# Mutations in an antibody Fv directed at a RelE/ParE family toxin

The target was a type II toxin-antitoxin system RelE/ParE family toxin from *Pseudomonas*.

Target sequence: MRQVLFSALARDDLLQVARFIALDNPERARTFVGELRMQCARLIEQPNLGVSRDDCAKGLRMLPHGRYLIFYCLADDEIKVERVLHSARDIGRLFEKNSIDH

Starting Fv, numbered sequentially along each chain: VH: EVQLVQSGAEVKKPGESLKISCKGSGYVFTWFEIGWVRQMPGKGLEWMGIIYPGDSDTRYSPSFQGQVTISADKSITTAYLQWSSLKASDTAMYYCARVGPLLEFGYWGQGTLVTVSS VL: DIVMTQTPLSSPVTLGQPASISCRSSQSLVTSNLSTYLSWLQQRPGQPPRLLIYDVSYRASGVPDRFSGSGAGTDFTLKISRVEAEDVGVYYCMQDVEYPPTFGGGTKVEIK

Computed backbone of the complex, before any changes:
């Protein structure tokens, strides 16, 4: 029924996370990306599991995993993961440009 | 288990259209991209293009831009490779492959042989 | 495009003896995050390609330890320590550092 889709920016985010971790531990990079995807899978049954981040963009929600934050929105019975960002980043500035439509 | 199952071999004449398929199973289809690779008879492998089935975002290698159409239907977990007008030089084996999170090609379809002759 | 050049084109080997395949890239395969995205594929006769080695030296699942990869920068090597009959086929290196990915021309390993 409900599907999880990844924006172009989110797919790039996942690649960058994997590549960063792989500098020291390639196998951990793969398992960590798998963990991030499993967290996204929880949204199929619990689409409101993440907290509202309407302060960053209308309809945006956030689900943490480790030091990373999964940003997603709900549209037409689909879950679109918009970004996967390290929690130390300036999140508010990243969404000021309204990059959700990417 | 992860599987990519391609449509069967095709024998065609120049000028005919063709659409071949690659059906993924055993994984969440919208979590990965699908790439297409050509292997001409007796030759090596050539990258053709990649598609993200979630929104059909598609990128072509320069040699194949405008020569083929890559598409997907996520509702039936299937990617497609399509020609509007086949040429004899399109005779080749065509593979689909799932693109992993580190851009690795760990899972391949069995191949679809396309033969274009008069 | 990054050009990948393989040598030799054909490698006839005696069963149980080693084989060594070289791959050279037209530019460094080291990314800005210092990872090197060089893979090796095996294509047995009549079969699709199969991933053997990723990230220069890591064996894919189910690949025997007689296969090993090494190299850096622009020069890479696949070694088979003891060639078995099932190792007959064509071996390709592939870069996935920049789009489009590109393949080497292939090296045919056969038993003499």
């Amino acid at each position: 029924m409900r599907q999880v889709l990844f924006s172009a920016l989110a797919r790039d985010d996942l690649l960058q996370v994997a590549r960063f971790i792989a500098l020291d531990n390639p196998e951990r990079a793969r398992t960590f990306v798998g963990e991030l995807r499993m967290q996204c899978a929880r949204l199929i049954e619990q689409p409101n599991l993440g907290v509202s981040r309407d302060d960053c963009a209308k309809g945006l929600r956030m689900l943490p995993h480790g030091r990373y934050l999964i940003f997603y929105c709900l549209a037409d019975d689909e879950i679109k993961v918009e970004r996967v960002l390290h929690s130390a980043r300036d999140i508010g500035r990243l969404f000021e440009k309204n990059s959700i439509d990417h | 288990e992860v599987q990519l199952v391609q449509s069967g071999a095709e024998v065609k004449k120049p000028g005919e259209s063709l659409k071949i398929s690659c059906k993924g199973s055993g994984y969440v289809f919208t979590w990965f991209e699908i790439g297409w690779v050509r292997q001409m008879p007796g030759k090596g492998l050539e990258w053709m293009g990649i598609i993200y089935p979630g929104d059909s975002d598609t990128r072509y290698s320069p040699s194949f831009q405008g020569q083929v159409t890559i598409s997907a239907d996520k509702s039936i977990t299937t990617a497609y490779l399509q020609w509007s007008s086949l040429k004899a030089s399109d005779t080749a084996m065509y593979y689909c492959a799932r693109v992993g999170p580190l851009l690795e090609f760990g899972y391949w379809g069995q191949g679809t042989l396309v033969t274009v002759s008069s | 495009d990054i050009v990948m050049t393989q040598t030799p084109l054909s490698s006839p080997v005696t069963l149980g003896q080693p084989a060594s395949i070289s791959c050279r890239s037209s530019q460094s395969l080291v990314t800005s995050n210092l990872s090197t995205y060089l893979s090796w594929l095996q294509q047995r006769p009549g079969q699709p390609p199969r991933l053997l080695i990723y990230d220069v030296s890591y064996r894919a699942s189910g690949v025997p330890d007689r296969f090993s990869g090494s190299g850096a920068g622009t020069d890479f090597t696949l070694k088979i320590s003891r060639v078995e009959a099932e190792d007959v086929g064509v071996y390709y290196c592939m870069q996935d550092v920049e789009y489009p990915p590109t393949f080497g021309g292939g090296t045919k390993v056969e038993i003499k």

All structures and binding outcomes were predicted from models of the interface, and none was measured.

## 1. VH Phe32Ile

In the starting design, which served as the first template, VH Phe32 in CDR-H1 lay against target Arg37. The Phe32Ile variant was predicted to bind more weakly. It could not be placed confidently on the target, but a flat ring probably covered the arginine better than a branched side chain.

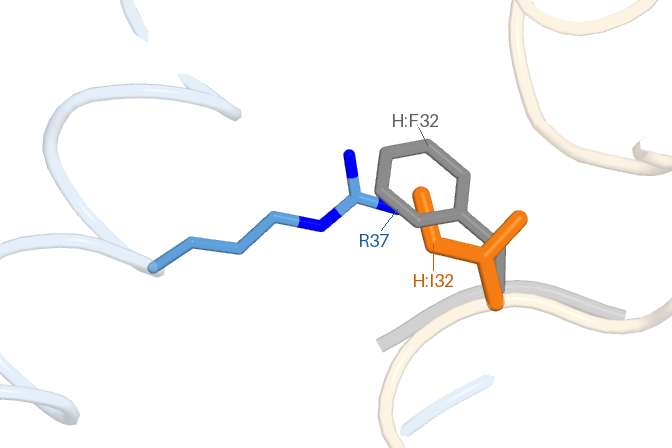
VH Phe32Ile beside target Arg37, with the old side chain in gray, the new one in orange and the target in blue. Only one of the repeated predictions is pictured each time, with dashes for its possible hydrogen bonds; the text follows the consensus of the predictions, so the two can differ.

## 2. VH Tyr52Gln

VH Tyr52 in CDR-H2 hydrogen-bonded to the backbone of target Phe6 and packed against target Phe6 and Arg11. Glutamine here was very harmful to predicted binding. No reliable pose emerged; although glutamine can form hydrogen bonds, it presumably lacked the reach and packing surface of tyrosine.

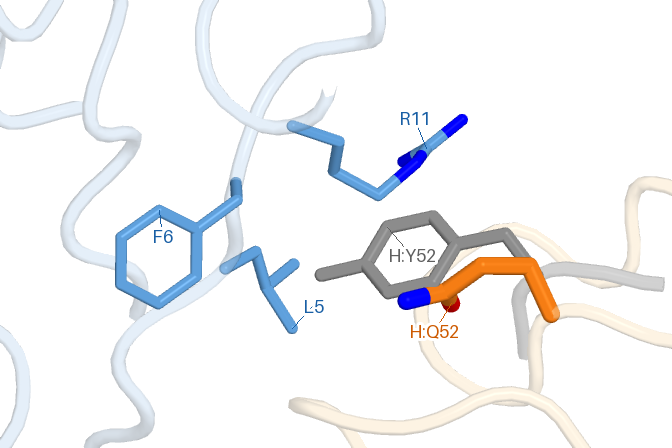
VH Tyr52Gln with target Leu5, Phe6 and Arg11.

## 3. VH Tyr52Thr

Tyr52Thr put a small hydroxyl-bearing residue in place of the same ring beside target Phe6 and Arg11. The computed change in binding was a large decrease. The pose was uncertain, but a hydroxyl so near the VH backbone probably could not reach the target.

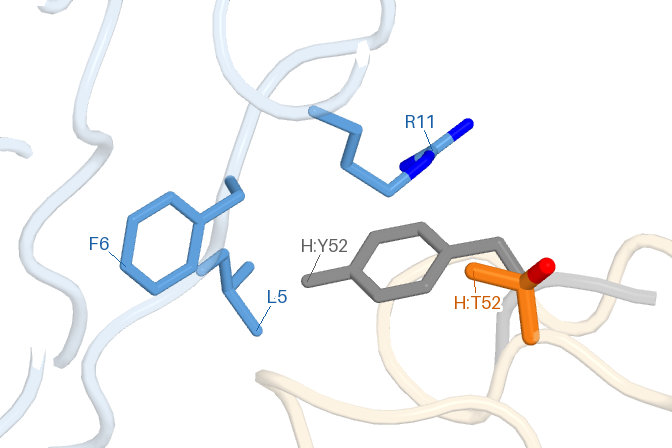
VH Tyr52Thr with target Leu5, Phe6 and Arg11.

## 4. VH Thr30Tyr

VH Thr30 in CDR-H1 met a target strand, hydrogen-bonding to the backbone of Val4 and touching Leu5. Tyrosine appeared to leave the predicted affinity lower. Its contacts were unresolved, though it was likely too long to preserve this close approach.

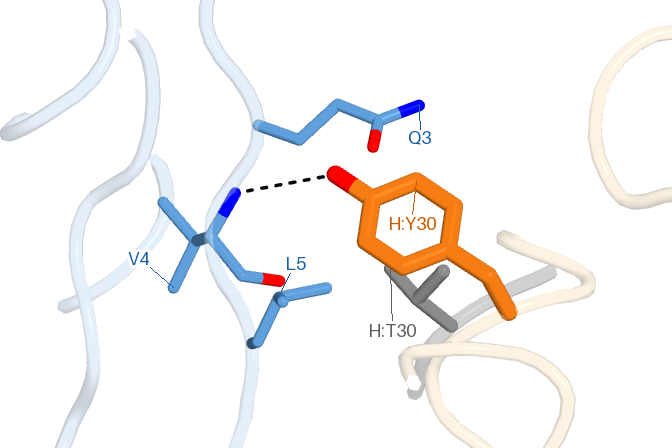
VH Thr30Tyr with target Gln3, Val4 and Leu5.

## 5. VH Tyr52Phe

Tyr52Phe kept the VH ring but removed the hydroxyl that bonded to the backbone of target Phe6. The variant was expected to associate far less readily than the template, and it had no dependable pose. Together with the glutamine and threonine variants, this suggested that the site needed a hydroxyl held in position by the ring.

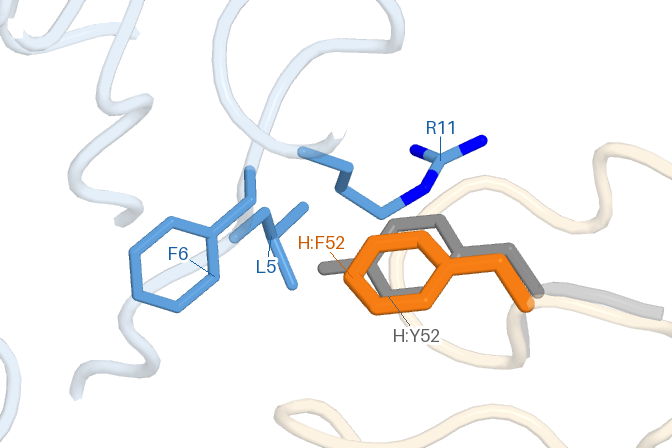
VH Tyr52Phe laid onto the template's pose, with target Leu5, Phe6 and Arg11.

## 6. VH Glu33Phe

VH Glu33 in CDR-H1 formed a salt bridge with target Arg11. The Glu33Phe variant was predicted to bind far more weakly. Its placement was uncertain, but a bulky neutral ring apparently could not stand in for the charge pair.

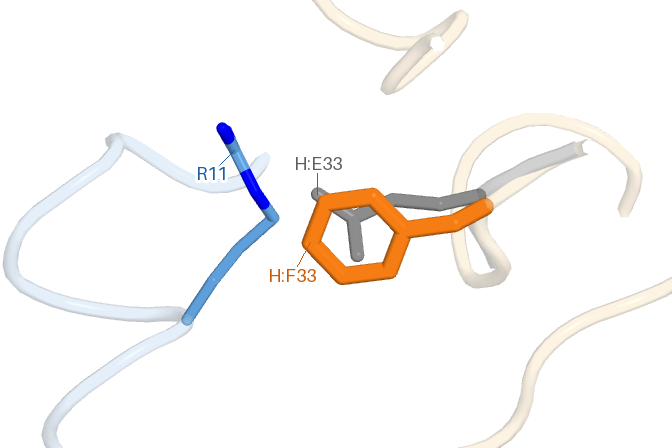
VH Glu33Phe laid onto the template's pose, with target Arg11.

## 7. VH Glu104Tyr

VH Glu104 in CDR-H3 made a salt bridge with target Arg30. Mutation to tyrosine was detrimental to modelled binding. No trustworthy complex was obtained, and loss of the negative charge facing the arginine was the simplest explanation.

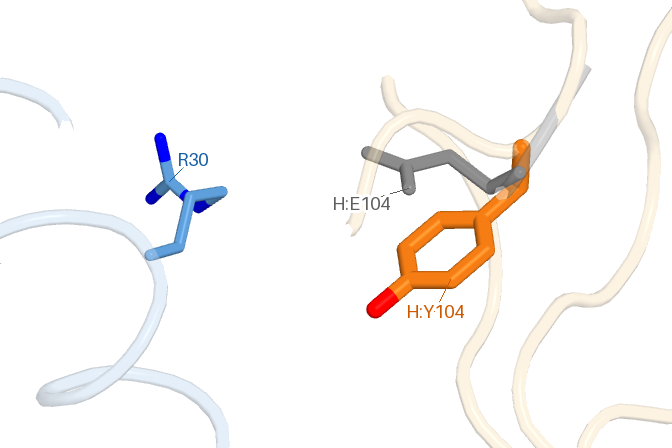
VH Glu104Tyr with target Arg30.

## 8. VH Pro101Arg

VH Pro101 in CDR-H3 rested on Val33 in a target helix. With arginine there, computed binding fell steeply, and the pose was unresolved. A long cation may have been crowded and repelled on this arginine-rich surface, and the loop may also have needed proline's rigidity.

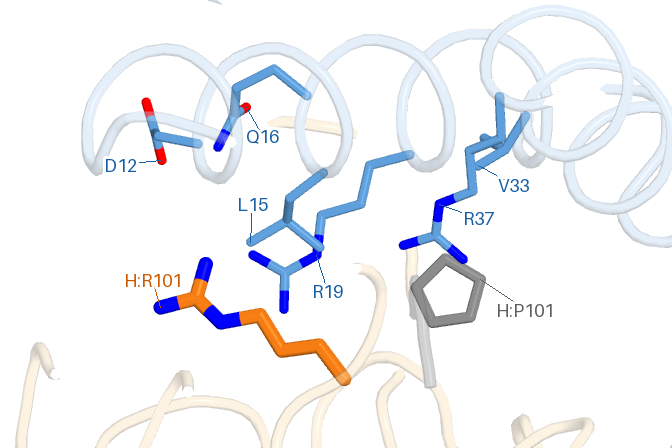
VH Pro101Arg laid onto the template's pose, with target residues including Leu15, Arg19, Val33 and Arg37.

## 9. VH Asp57Leu

VH Asp57 in CDR-H2, like VH Glu33, formed a salt bridge with target Arg11. Leucine seemed to leave the predicted affinity lower. The model gave no firm contacts, but the result again suggested that this arginine favored acidic partners.

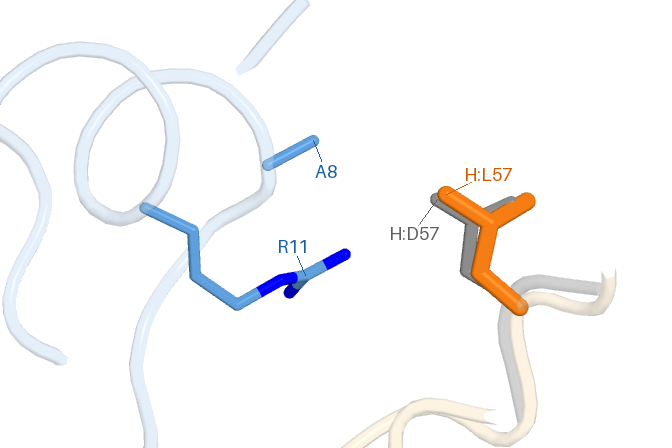
VH Asp57Leu with target Ala8 and Arg11.

## 10. VL Asp55Trp

VL Asp55 in CDR-L2 formed a salt bridge with target Arg30. The Asp55Trp variant was expected to associate more readily, and it became the template.

The tryptophan packed against Arg19, Ala22 and Leu23 along a target helix. Elsewhere, VH Lys74 gained contact with target Gln3, while VL Tyr54 lost contact with target Arg30. Covering the helix with a large ring plausibly outweighed the lost salt bridge, particularly as VH Glu104 remained available to pair with that arginine.

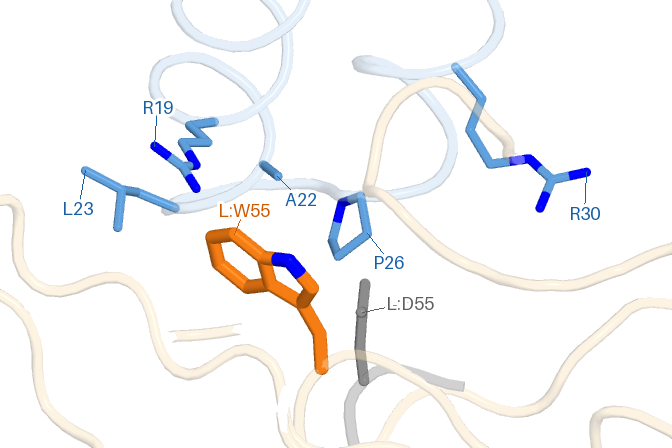
VL Asp55Trp with target Arg19, Ala22, Leu23, Pro26 and Arg30.

## 11. VH Leu102Phe

In the new template, VH Leu102 in CDR-H3 sat among target Ala18, Ala22, Pro26 and Arg30. The Leu102Phe variant was predicted to bind far more weakly. The ring retained target Ala18 and Arg30 and reached Ala29, but lost Ala22 and Pro26. Since both side chains are hydrophobic, shape probably made the difference.

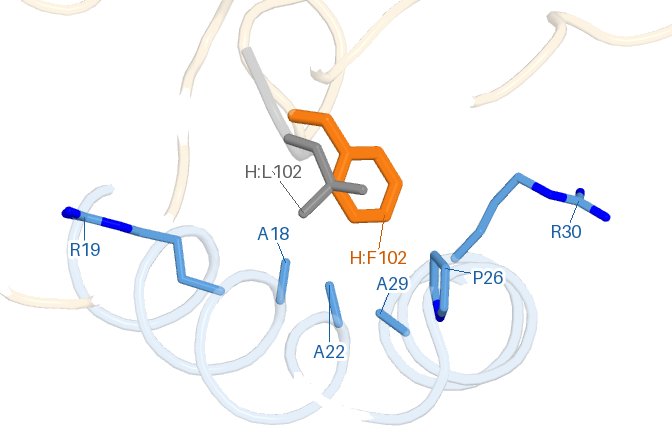
VH Leu102Phe with target Ala18, Arg19, Ala22, Pro26, Ala29 and Arg30.

## 12. VH Trp31Glu

VH Trp31 in CDR-H1 contacted target Phe6, Arg37, Met38 and Ala41, and its backbone hydrogen-bonded to that arginine. Glutamate was severely harmful to predicted binding. No convincing pose was found; despite the nearby arginine, this largely nonpolar patch was probably a poor place to bury a carboxylate.

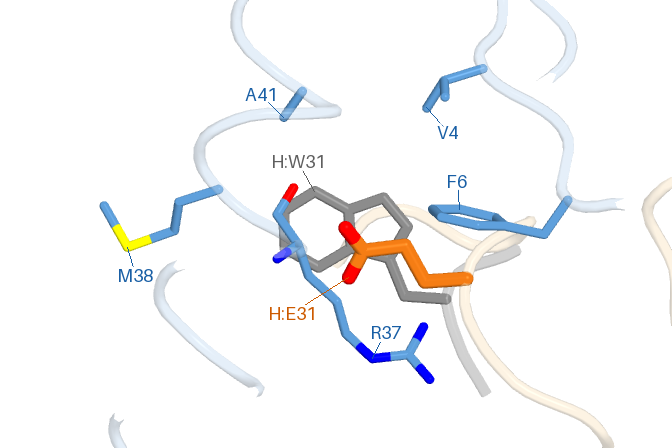
VH Trp31Glu with target Val4, Phe6, Arg37, Met38 and Ala41.

## 13. VH Gly54Glu

VH Gly54 in CDR-H2 only grazed target Leu5. Glutamate brought a large decrease in computed binding and left the pose in doubt. There may have been no room for a side chain beside the target strand, or the loop may have required a backbone conformation favored by glycine.

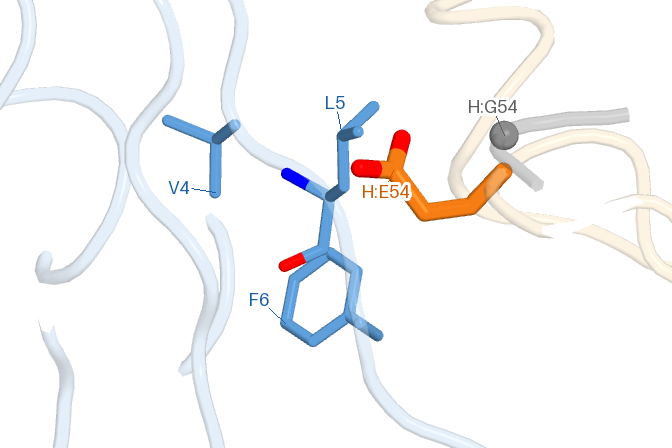
VH Gly54Glu laid onto the template's pose, with target Val4, Leu5 and Phe6.

## 14. VH Phe32Arg

Phe32Arg replaced the VH ring that lay against target Arg37. It appeared to leave the predicted affinity far lower, and no secure pose resulted. As with isoleucine, lost aromatic packing was a likely cause, perhaps compounded here by repulsion between the arginines.

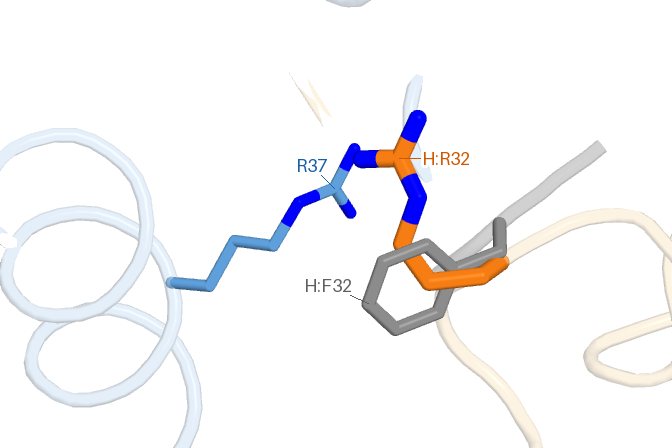
VH Phe32Arg with target Arg37.

## 15. VH Leu103Lys

VH Leu103 in CDR-H3 touched target Leu15. The Leu103Lys variant was expected to associate far more readily, and the mutation joined VL Asp55Trp in the template.

The lysine still packed against target Leu15, presumably through its hydrocarbon stem. Elsewhere, VH Asp55 gained a salt bridge with target Arg11, and VH Glu104 added packing against target Arg30. VL Ser35 came to pack against target Arg19, while VL Tyr37 ceased to. The lysine's own contact did not explain so large a gain, which may have reflected this wider adjustment.

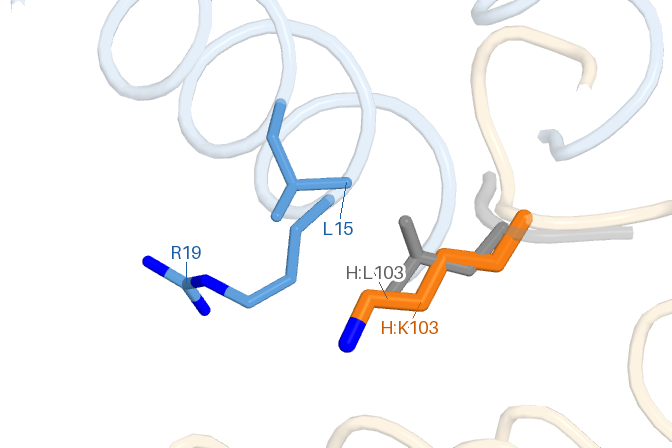
VH Leu103Lys with target Leu15 and Arg19.

## 16. VH Trp31Leu

Trp31Leu shortened the VH side chain that covered target Phe6, Arg37, Met38 and Ala41. It was beneficial to predicted binding and was carried into the template.

Leucine kept the packing against target Phe6 and Arg37 and the backbone hydrogen bond, but gave up target Met38 and Ala41. VH Val28 gained contact with target Ile44, and VH Thr30 lost contact with target Leu5. Unlike glutamate, leucine preserved the nonpolar character of the site, and its smaller size may have let the loop settle better than tryptophan did.

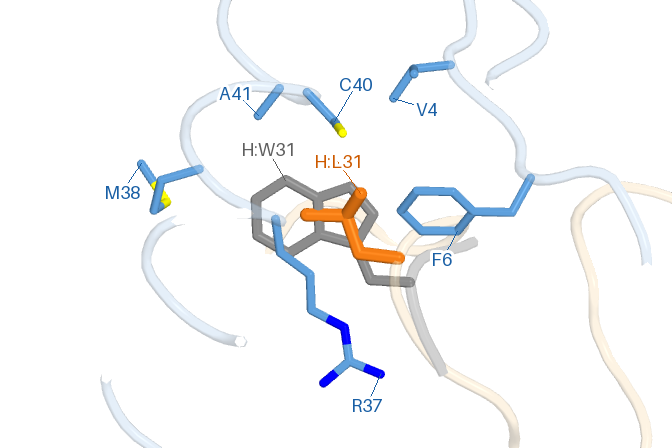
VH Trp31Leu with target Val4, Phe6, Arg37, Met38, Cys40 and Ala41.

## 17. VH Gly54Phe

Gly54Phe added a ring where the VH glycine had lightly brushed target Leu5. The variant was predicted to bind far more weakly and could not be positioned reliably. That an acid and a hydrophobic ring both fared badly pointed to limited space or backbone geometry as the constraint.

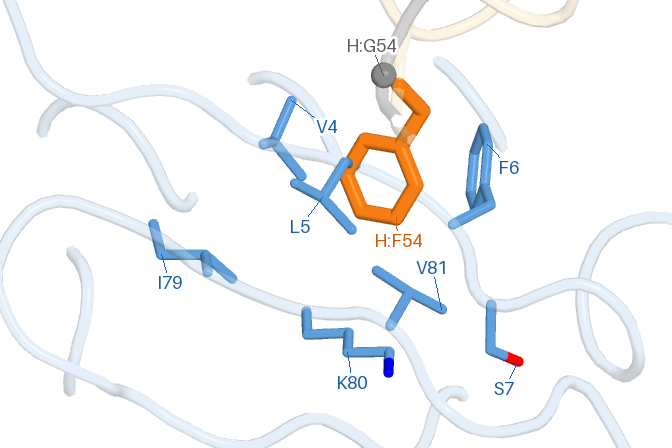
VH Gly54Phe laid onto the template's pose, with target Val4 to Ser7 and Ile79 to Val81.

## The best design and the target's preferences

The highest-ranked design was VH Trp31Leu + VH Leu103Lys + VL Asp55Trp. It was predicted to bind far better than the starting Fv, and its interface was modelled with confidence.

Final sequence: VH: EVQLVQSGAEVKKPGESLKISCKGSGYVFTLFEIGWVRQMPGKGLEWMGIIYPGDSDTRYSPSFQGQVTISADKSITTAYLQWSSLKASDTAMYYCARVGPLKEFGYWGQGTLVTVSS VL: DIVMTQTPLSSPVTLGQPASISCRSSQSLVTSNLSTYLSWLQQRPGQPPRLLIYWVSYRASGVPDRFSGSGAGTDFTLKISRVEAEDVGVYYCMQDVEYPPTFGGGTKVEIK

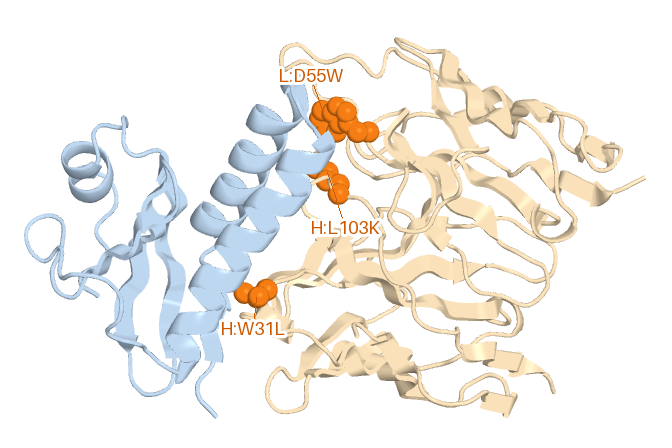
The final complex, with the target in pale blue, the Fv in pale orange and the side chains that differ from the start as orange spheres.

Along the target's Val4 to Phe6 strand, the predictions favored VH Thr30 and VH Tyr52 as hydrogen-bond partners for the backbone, with glycine at VH 54. They favored acids at VH 33 and 57 facing target Arg11, joined in the final model by VH Asp55, and an acid at VH 104 facing target Arg30. Target Arg37 was better served by packing, from an aromatic ring at VH 32 and a medium-sized hydrophobic residue at VH 31.

Elsewhere on the target helices, the preferred residues were proline at VH 101, leucine at VH 102, lysine at VH 103 and tryptophan at VL 55, which in the final model lay against target Ala22 and Pro26.

The predictions argued against removing the VH salt bridges or the hydroxyl of VH Tyr52, enlarging VH 30, 54 or 102, and placing glutamate at VH 31 or arginine at VH 32 or 101.